# An antibody Fv against a fish C-type lectin domain

The surface covered by this antibody ran from a helix carrying leucines and arginines, through an alanine-rich loop, to strands and loops where charged side chains surrounded a tryptophan. It belonged to a C-type lectin domain-containing protein from Percomorphaceae. Nothing was measured in a laboratory: every structure and every change in binding was a model's prediction.

The target: MYFTSTMYKVLCVVDAGWRNDDCSKRRPFSCFHNGLVLVKENKTWEEAMERCRQQHRDLVSVTSESVLLETLRTSRWAQAARVWTGLRFLAGGWLWVSGETVSYQAWSPGETPQCPAWIRRCGALSLEGRRWESWDCADTLNFVCNIE

The starting Fv: VH: EVQLQESGPSLVKPSQTLSLTCSVTGDSISLGHWSWIRKFPGNKLEYMGYIDLFGDALYHPSLKSRISITRDTSKNQYYLQLNSVTTEDTATYYCASGSGSVWGAGTTVTVSS VL: DIVLTQSPATLSVTPGDSVSLSCRASQSVSIALHWYQQKSHESPRLLIKYASTLASGIPSRFSGSGSGTDFTLSINSVETEDFGMYFCQQSYLLIKTFGGGTKLEIK

Here is the predicted structure of the unmutated complex.
């Protein structure tokens, strides 16, 4: 599925209103893009998951190439090179915290998803590499939530 | 195999605009991040900024008022424009992939009268 | 901005010596710290990515360690081809910064 730039247009919440605004102008509020929101707070993976569930749904599930591109576009205003996703290694496998099946794969070259390092049990999205990386769940990153 | 090559003038006068081109082969510039880096006399490296897969650029804060990075996806090229140059902008300019795994050969630009 | 401080500025050694180069970050960069080599009249060459992973084609005498704020590049038994500049670079933020470099030169 191919998406146009109008489909990726960023909407920002400013003063409880919805606006089509340029998020690069450092607005303090969350910005929305096709049902995703970047939260520009640095949180551990667990804290980010809880923060998403408090106001939205879950950390983003990157289930297709189109969602990958939407997540990358939503994350353009992050200052860090990585953002948290809902990807977590538990019980011998990677899963989306939302409960969706991990069938689409977008691991960075050189990742070993069958055998992640003990300390790297969470999935981040590399904004430069455009692929998933296993990352230390205790690091603090900006993160992307699903809205609906 | 991805390759990057810089082109542009080797001499620019103070107060003019420095314009450089990076030609990319072996990959589409619309699918990644692409950077400009410069190396000053004295071996100091400065990351100048990048252009992303959506065509938006991010710049080092010290350069933000004078720098522009743009692209032309039909030519598979991206560009550096640095306004109001001084002798302190004399450097070797590199284009590089966002990961830093592939670099151009570099082009030395001297700013002098 | 994340400032990377490299030490020493210059390191003079005889081929066969083993050396360590230091890079210290002004704030944590986790493991997002990379090492480059640059010889005269060449472009930078990636040696170590993510603190400790050898880049493709790099000899095993090079190794990296550290996380957070303190990082080390080690060269076991320096060879004549290893002389040149060494830079650390962080990719924790989208706007990268480089260290000031360490010059490795023959004694």
């Amino acid at each position: 599925m191919y998406f146009t730039s109008t489909m990726y247009k960023v909407l920002c919440v400013v003063d409880a209103g919805w606006r089509n605004d340029d998020c690069s102008k450092r607005r303090p509020f969350s910005c929305f893009h096709n049902g995703l929101v970047l939260v520009k707070e640095n949180k551990t993976w667990e804290e980010a998951m809880e923060r998403c569930r408090q106001q939205h749904r879950d950390l983003v599930s990157v289930t297709s190439e189109s969602v990958l591109l939407e997540t990358l576009r939503t994350s353009r205003w992050a200052q860090a090179a990585r953002v948290w996703t809902g990807l977590r290694f538990l019980a011998g496998g990677w899963l989306w915290v939302s409960g969706e099946t991990v069938s689409y794969q977008a691991w960075s070259p050189g990742e070993t998803p069958q055998c992640p390092a003990w300390i790297r049990r969470c999935g981040a999205l590399s904004l430069e590499g455009r692929r998933w990386e296993s990352w230390d769940c205790a690091d603090t990153l900006n993160f992307v939530c699903n809205i609906e | 195999e991805v390759q990057l090559q810089e082109s542009g003038p080797s001499l620019v006068k103070p107060s003019q605009t420095l314009s450089l081109t990076c030609s990319v082969t072996g990959d589409s510039i619309s699918l990644g991040h692409w950077s400009w880096i410069r190396k000053f006399p004295g071996n100091k490296l400065e990351y100048m900024g990048y252009i992303d897969l959506f065509g938006d650029a991010l710049y080092h804060p010290s350069l933000k008022s004078r720098i522009s990075i743009t692209r032309d996806t039909s030519k598979n090229q991206y560009y550096l424009q640095l306004n109001s140059v001084t002798t302190e902008d004399t450097a070797t300019y590199y284009c590089a992939s966002g990961s830093g795994s592939v670099w151009g050969a570099g082009t030395t630009v001297t700013v002098s009268s | 901005d994340i400032v990377l401080t490299q030490s020493p500025a210059t390191l003079s050694v005889t081929p066969g010596d083993s050396v360590s180069l230091s890079c210290r970050a002004s704030q944590s960069v986790s493991i997002a710290l990379h090492w480059y080599q640059q010889k005269s009249h060449e472009s930078p060459r990636l040696l170590i990515k993510y603190a400790s992973t050898l880049a493709s084609g790099i000899p095993s005498r090079f190794s990296g360690s550290g996380s957070g704020t303190d990082f080390t590049l080690s060269i076991n038994s320096v060879e004549t081809e290893d002389f040149g500049m060494y830079f650390c670079q962080q990719s924790y933020l989208l706007i990268k910064t480089f260290g000031g470099g360490t010059k490795l030169e023959i004694k």

Numbering is sequential along each chain. Binder residues are marked heavy or light, and all others are the target's.

At the start, heavy Phe54 and heavy Asp56 met the helix. Light CDR3 followed the loop around Ala81, light Tyr50 hydrogen-bonded to Arg82 and Glu133, and light CDR1 covered Trp135. In each round, a script made swaps in the running best, initially this starting design.

## The Ala81 loop and the neighbouring helix

Round 1 tried light Ala32Tyr + light Leu94Phe and came out far behind in the prediction. Light Ala32, in CDR1, had only grazed Arg82, while light Leu94, in CDR3, had rested against Gln79, Ala80 and Ala81. The variant could not be placed reliably, so crowding by the new rings was only a guess.

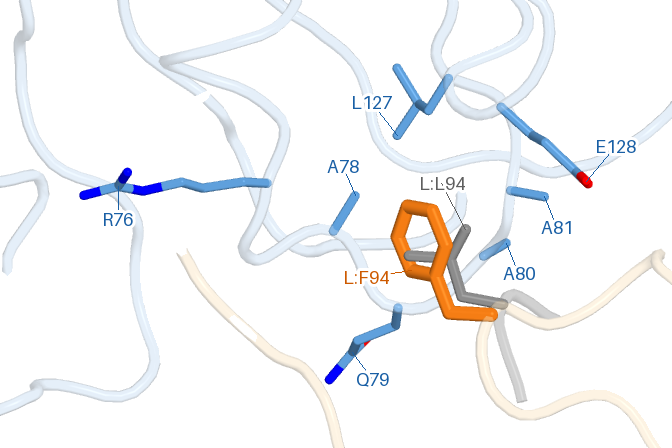
Light Leu94Phe near Gln79, Ala80 and Ala81, with the old side chain gray, the new one orange and target residues blue. Only one of the repeated predictions is pictured each time, with dashes for its possible hydrogen bonds; the text follows the consensus of the predictions, so the two can differ.

With heavy Gly32Asp + heavy Phe54His + heavy Asp56Trp in round 2, computed binding went down sharply. In CDR2, histidine exchanged the phenylalanine's packing against Leu72, Arg73 and Arg76 for a hydrogen bond to Arg130. Tryptophan still lay against Arg76 but could not keep the salt bridge. Heavy position 32 made no lasting contact either way. New packing between heavy Tyr50 and Glu128 apparently did not repay the losses on the helix.

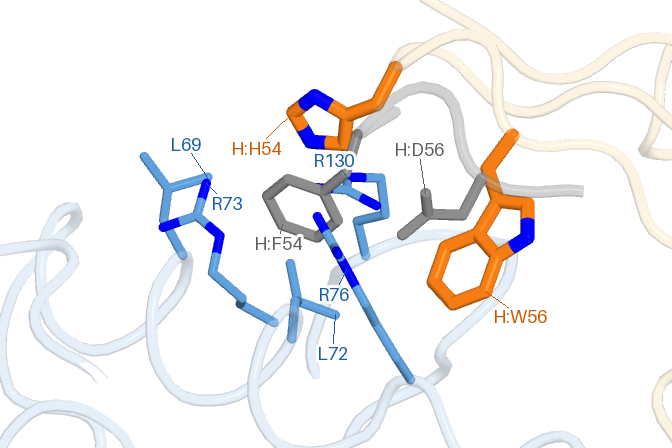
Heavy Phe54His + heavy Asp56Trp, with Leu72, Arg73, Arg76 and Arg130.

Round 3, light Tyr92Arg + light Leu93His, gave a poorer predicted binder. Arginine kept a hydrogen bond to the Thr140 backbone and added a salt bridge to Asp139, but the backbone pairing with Ala81 disappeared, as did light Ser30's bond to Asp139. Histidine, like the leucine, merely brushed the loop. The new charge pair may have displaced more than it supplied.

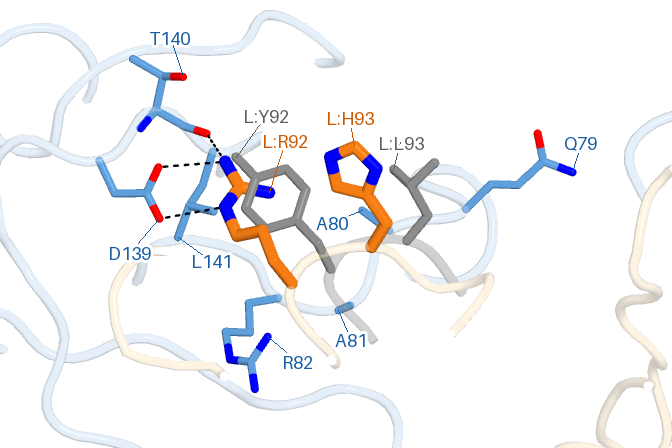
Light Tyr92Arg + light Leu93His, with Ala81, Asp139 and Thr140.

Heavy Gly98Asp + light Leu94Glu, in round 4, was far inferior by the score. Heavy Gly98, in CDR3, had been just within reach of Glu128, and light Leu94 had covered the Ala81 loop. No dependable complex emerged. Repulsion between the added acids and Glu128 was plausible, though no contacts could confirm it.

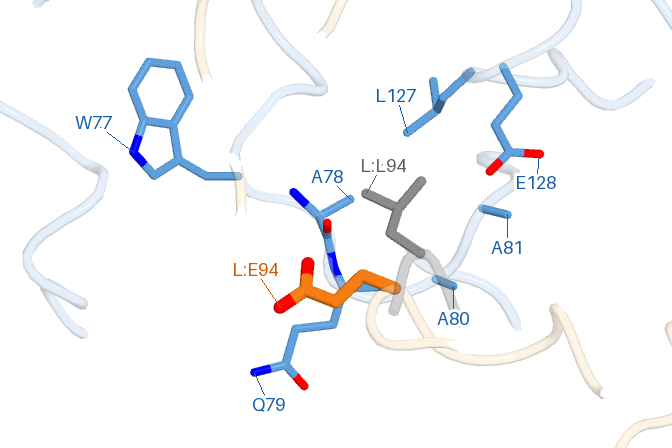
Light Leu94Glu near Ala81 and Glu128, with the variant laid onto the earlier design's pose.

## The Trp135 patch and light CDR3

Round 5 combined heavy Asp56Ser + light Ser30Asp and was predicted to bind worse. The new serine reduced the salt bridge and packing with Arg76 to a hydrogen bond. Light Ser30, in CDR1, had touched Trp135 and hydrogen-bonded to Asp139. Aspartate there bonded to Trp135 and paired with Arg120, but brought negative charge close to Asp136 and Asp139. Light Tyr92 also lost its bond to Thr140. Either site could have carried the cost.

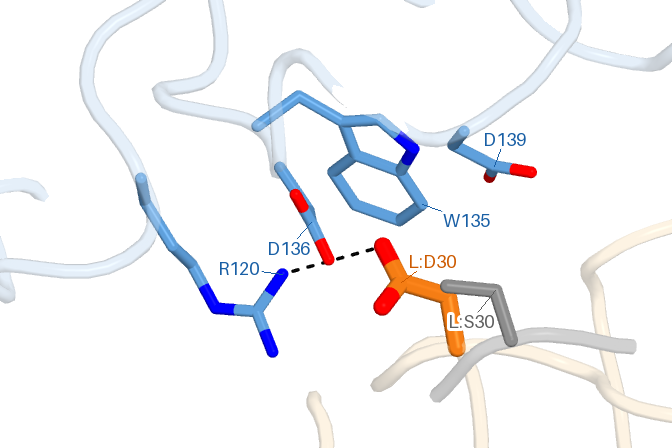
Light Ser30Asp among Arg120, Trp135, Asp136 and Asp139.

In round 6, light Tyr92Ile + light Leu94Ile came out behind in the prediction. Light Ile92 preserved the backbone pairing with Ala81 but not the bond to Thr140, and light Ile94 reached Ala80 and Ala81 but no longer Gln79. Isoleucine branches close to the backbone and perhaps covered this surface less well.

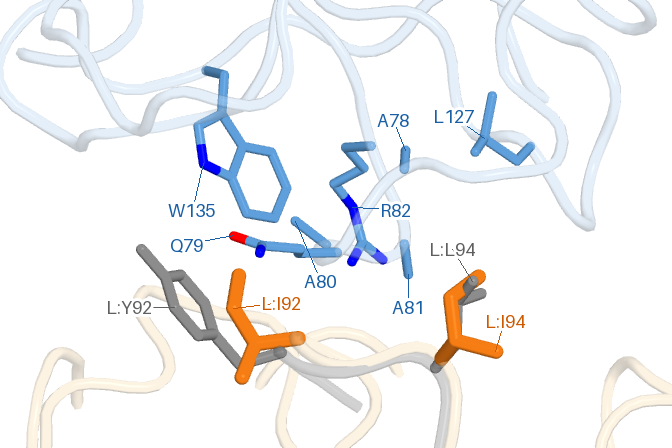
Light Tyr92Ile + light Leu94Ile, with Gln79, Ala80, Ala81 and Trp135.

Round 7 brought heavy His33Trp + light Leu94Tyr, a much poorer predicted binder. The histidine, in CDR1, had leaned on Glu128, and the leucine on the Ala81 loop. Both positions grew bulkier, but the variant's placement was too uncertain to show which swap mattered.

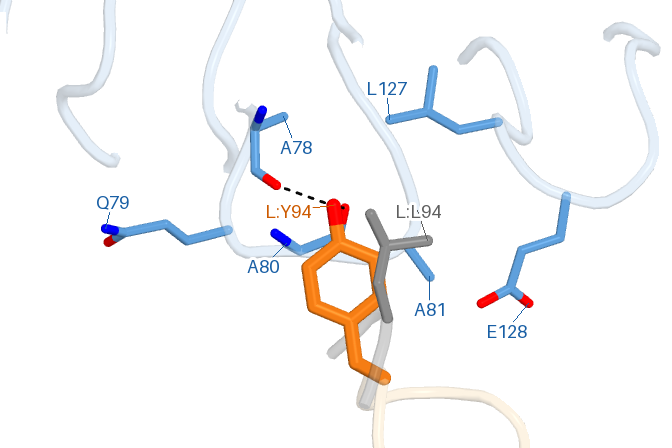
Light Leu94Tyr beside Gln79, Ala81, Leu127 and Glu128.

After heavy Gly32Asp + light Ser30Tyr in round 8, computed binding went down. The aspartate skimmed Glu128 and Arg130, where glycine had made no steady contact. Tyrosine lay against Trp135 and Asp139 without the serine's hydrogen bond to Asp139, suggesting that extra surface was a poor substitute for a well-placed hydroxyl.

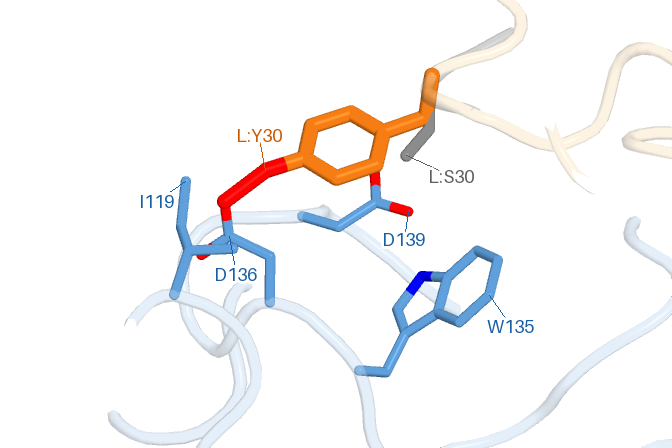
Light Ser30Tyr beside Trp135, Asp136 and Asp139.

Light Ile31Ser + light Leu94Trp, in round 9, was predicted to bind far worse. The first swap removed a CDR1 side chain that had packed against Arg120 and Trp135, and the second put another ring by the Ala81 loop. As with phenylalanine and tyrosine there, no trustworthy arrangement was found. Light position 94 seemed to disfavor aromatics, although none was tried alone.

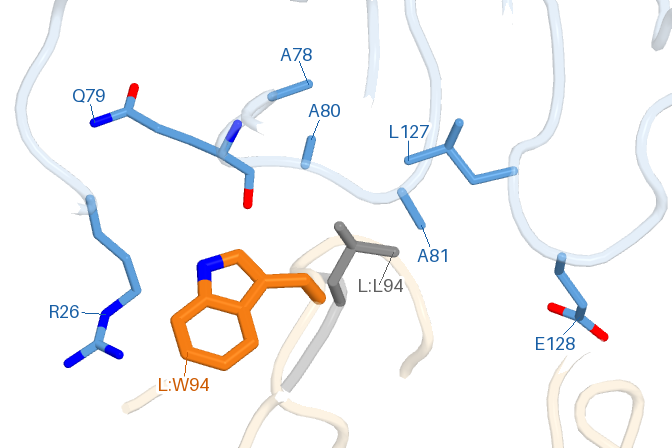
Light Leu94Trp near Gln79, Ala80, Ala81 and Leu127.

Round 10 tested light Ser30Trp + light Ser91Trp, which fell far behind in the prediction. Light Ser30 had bonded to Asp139, and light Ser91, through its backbone, to Arg82. Indoles may not have fitted where such small residues sat, but the binding geometry remained unresolved.

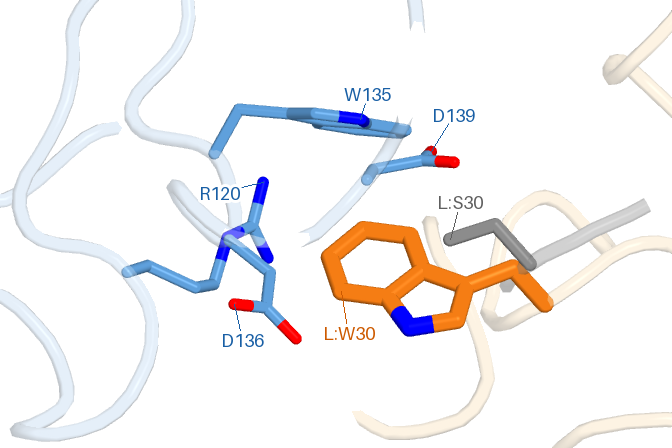
Light Ser30Trp with Arg120, Trp135 and Asp139.

## The charged surface around Arg76, Arg82 and Glu128

In round 11, heavy Leu53Trp + heavy Gly98His + light Tyr50Glu proved greatly inferior by the score. The heavy chain gained packing: tryptophan reached Leu69 and Leu72 as well as Arg130, and histidine settled against Glu128. In light CDR2, glutamate formed a salt bridge with Arg82, but gave up the tyrosine's contact with Trp135 and faced Glu133 with a like charge instead of a hydrogen bond. A neutral hydroxyl, able to donate and accept, probably suited these opposite charges better.

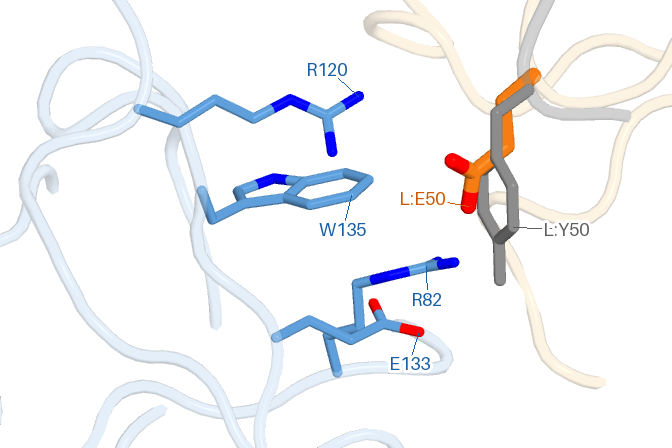
Light Tyr50Glu with Arg82, Glu133 and Trp135.

Round 12, heavy Asp56Arg + light Ser30Thr, sent computed binding steeply down. The aspartate had paired with Arg76 and the serine with Asp139. Reversing a charge beside Arg76 looked the likelier cause, since threonine retained a hydroxyl, but there was no credible complex in which to check. The starting design remained the running best.

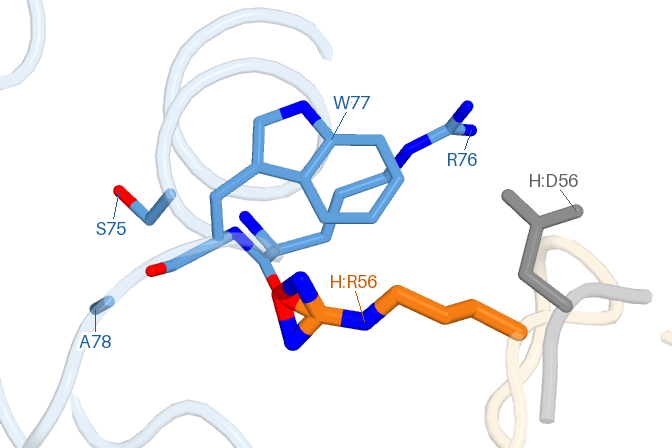
Heavy Asp56Arg beside Arg76 and Trp77.

Round 13 tried heavy His33Trp + heavy Ser101Pro + light Leu94Arg and came out ahead in the prediction, becoming the running best. Where leucine had only packed, arginine hydrogen-bonded to the backbones of Arg76 and Ala78 and lay against Trp77 and Ala81. Its flexible stem and donor-rich tip plausibly suited the exposed carbonyls. Tryptophan extended the histidine's contact with Glu128 to Leu127, while heavy position 101, in CDR3, had no steady contact before or after. The same tryptophan had appeared in round 7, so its companions mattered, but no single swap could take the credit.

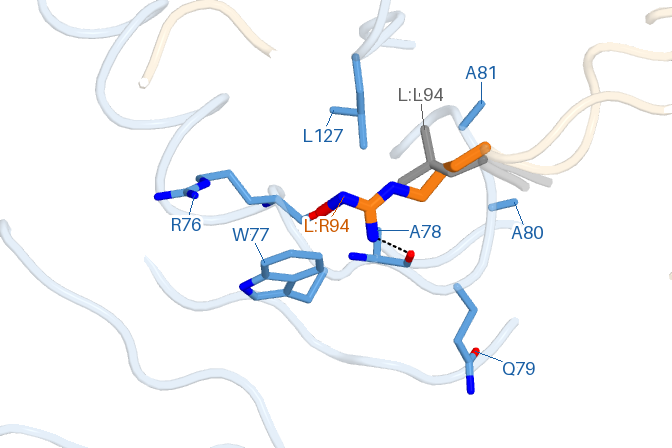
Light Leu94Arg with Arg76, Trp77, Ala78 and Ala81.

## Arg130 and the aromatic contacts

On that background, round 14 added heavy Ser30Thr + heavy Leu31Ser, giving a better predicted binder, and both CDR1 swaps were kept. Heavy position 30 still made no lasting contact, and heavy position 31 kept its backbone hydrogen bond to Arg130. The contacts did not explain the gain.

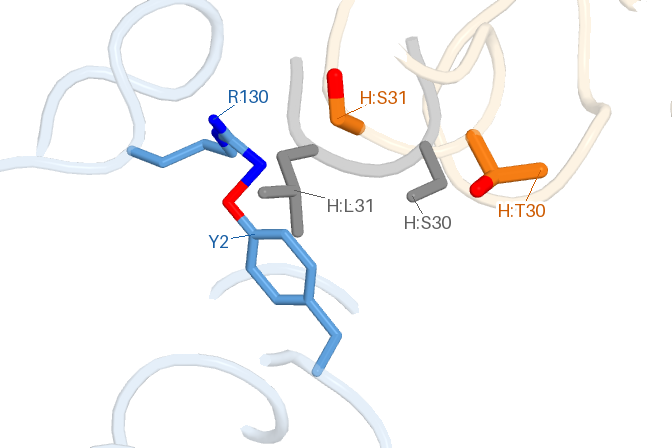
Heavy Ser30Thr + heavy Leu31Ser, with Tyr2 and Arg130.

Heavy Ser99Met + light Tyr50Trp, in round 15, was predicted to bind much worse than the new running best. Heavy position 99 engaged nothing steadily in either form. Tryptophan rested on Arg82, abandoning the tyrosine's hydrogen bonds to Arg82 and Glu133 and its packing against Glu133 and Trp135. Contacts elsewhere were both gained and lost. Together with round 11, this pointed to a need for tyrosine's ring and hydroxyl in combination.

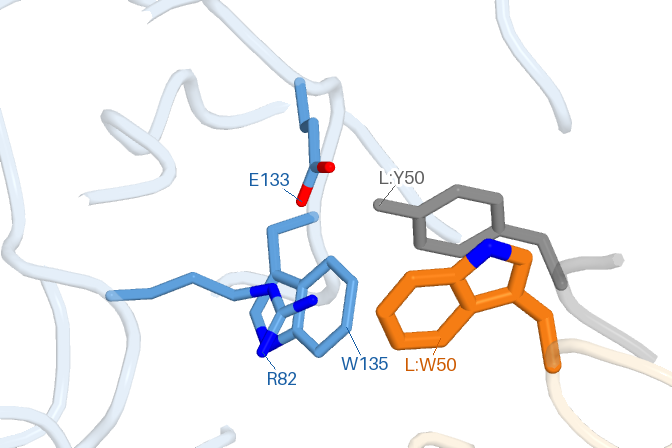
Light Tyr50Trp among Arg82, Glu133 and Trp135.

With heavy Phe54Ile + heavy Ala57Ile in round 16, computed binding dropped a long way. Phenylalanine had spanned Leu72, Arg73 and Arg76, whereas its replacement only grazed Arg130. Heavy position 57 remained without a steady partner. The binder shifted, making some new contacts but losing those of heavy Ser31 with Arg130, heavy Trp33 with Leu127 and heavy Asp56 with Trp77. As in round 2, the phenyl ring appeared to have been an anchor on the helix.

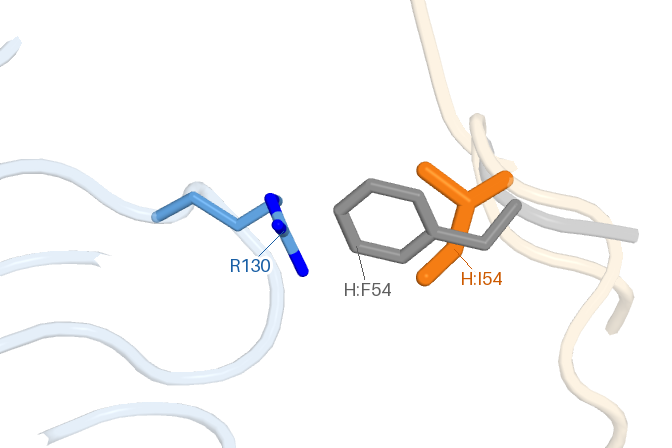
Heavy Phe54Ile near Arg130, with the old binder laid onto the new pose.

Round 17, heavy Leu53Ala + light Tyr92Phe, was superior by the score and was kept. Phenylalanine gave up the bond to Thr140, retained the backbone pairing with Ala81, and packed against Trp135 and Leu141. Alanine trimmed a side chain that had only brushed Leu69 and Arg130, and heavy Ser31 lost its bond to Arg130. The added nonpolar packing may have outweighed the lost bonds, though the swaps were not separated.

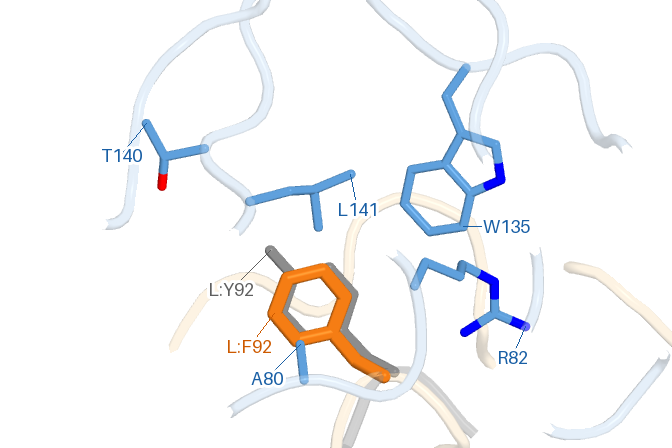
Light Tyr92Phe with Trp135, Thr140 and Leu141.

## The whole interface

The best design overall carried the swaps from rounds 13, 14 and 17, and was predicted to bind far better than the start, with a confidently modelled interface.

Its sequence: VH: EVQLQESGPSLVKPSQTLSLTCSVTGDSITSGWWSWIRKFPGNKLEYMGYIDAFGDALYHPSLKSRISITRDTSKNQYYLQLNSVTTEDTATYYCASGSGPVWGAGTTVTVSS VL: DIVLTQSPATLSVTPGDSVSLSCRASQSVSIALHWYQQKSHESPRLLIKYASTLASGIPSRFSGSGSGTDFTLSINSVETEDFGMYFCQQSFLRIKTFGGGTKLEIK

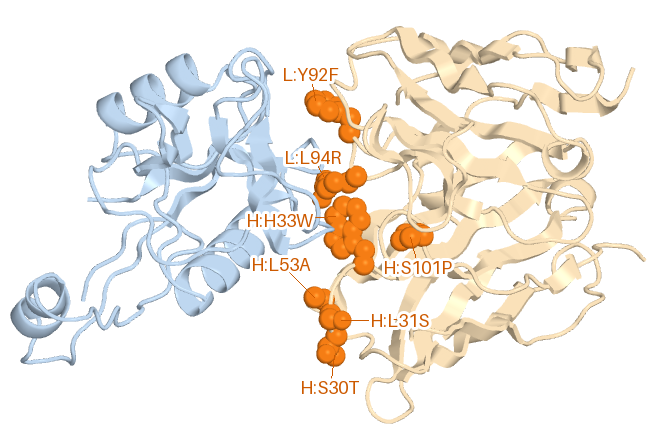
The final complex, with the target pale blue, the binder pale orange and side chains that differ from the start as orange spheres.

What did this target want? Along the helix, the predictions favored a phenyl ring at heavy 54 and an acid at heavy 56 to pair with Arg76. Around the Ala81 loop, they favored arginine at light 94 to reach backbone carbonyls, and phenylalanine at light 92 to cover Trp135 and Leu141. Glu128 was met by tryptophan at heavy 33 and a salt bridge from light Lys96. Near Trp135, the preferred designs kept a small hydroxyl at light 30, nonpolar side chains at light 31 and 32, serine at light 91, and tyrosine at light 50 bridging Arg82 and Glu133.

Because swaps always came in groups, these preferences remained inferences. The predictions favored avoiding rings or an acid at light 94, bulk at light 30, like charges beside Arg76, Glu133 or Asp139, and replacement of heavy Phe54 or light Tyr50, even when new contacts appeared elsewhere.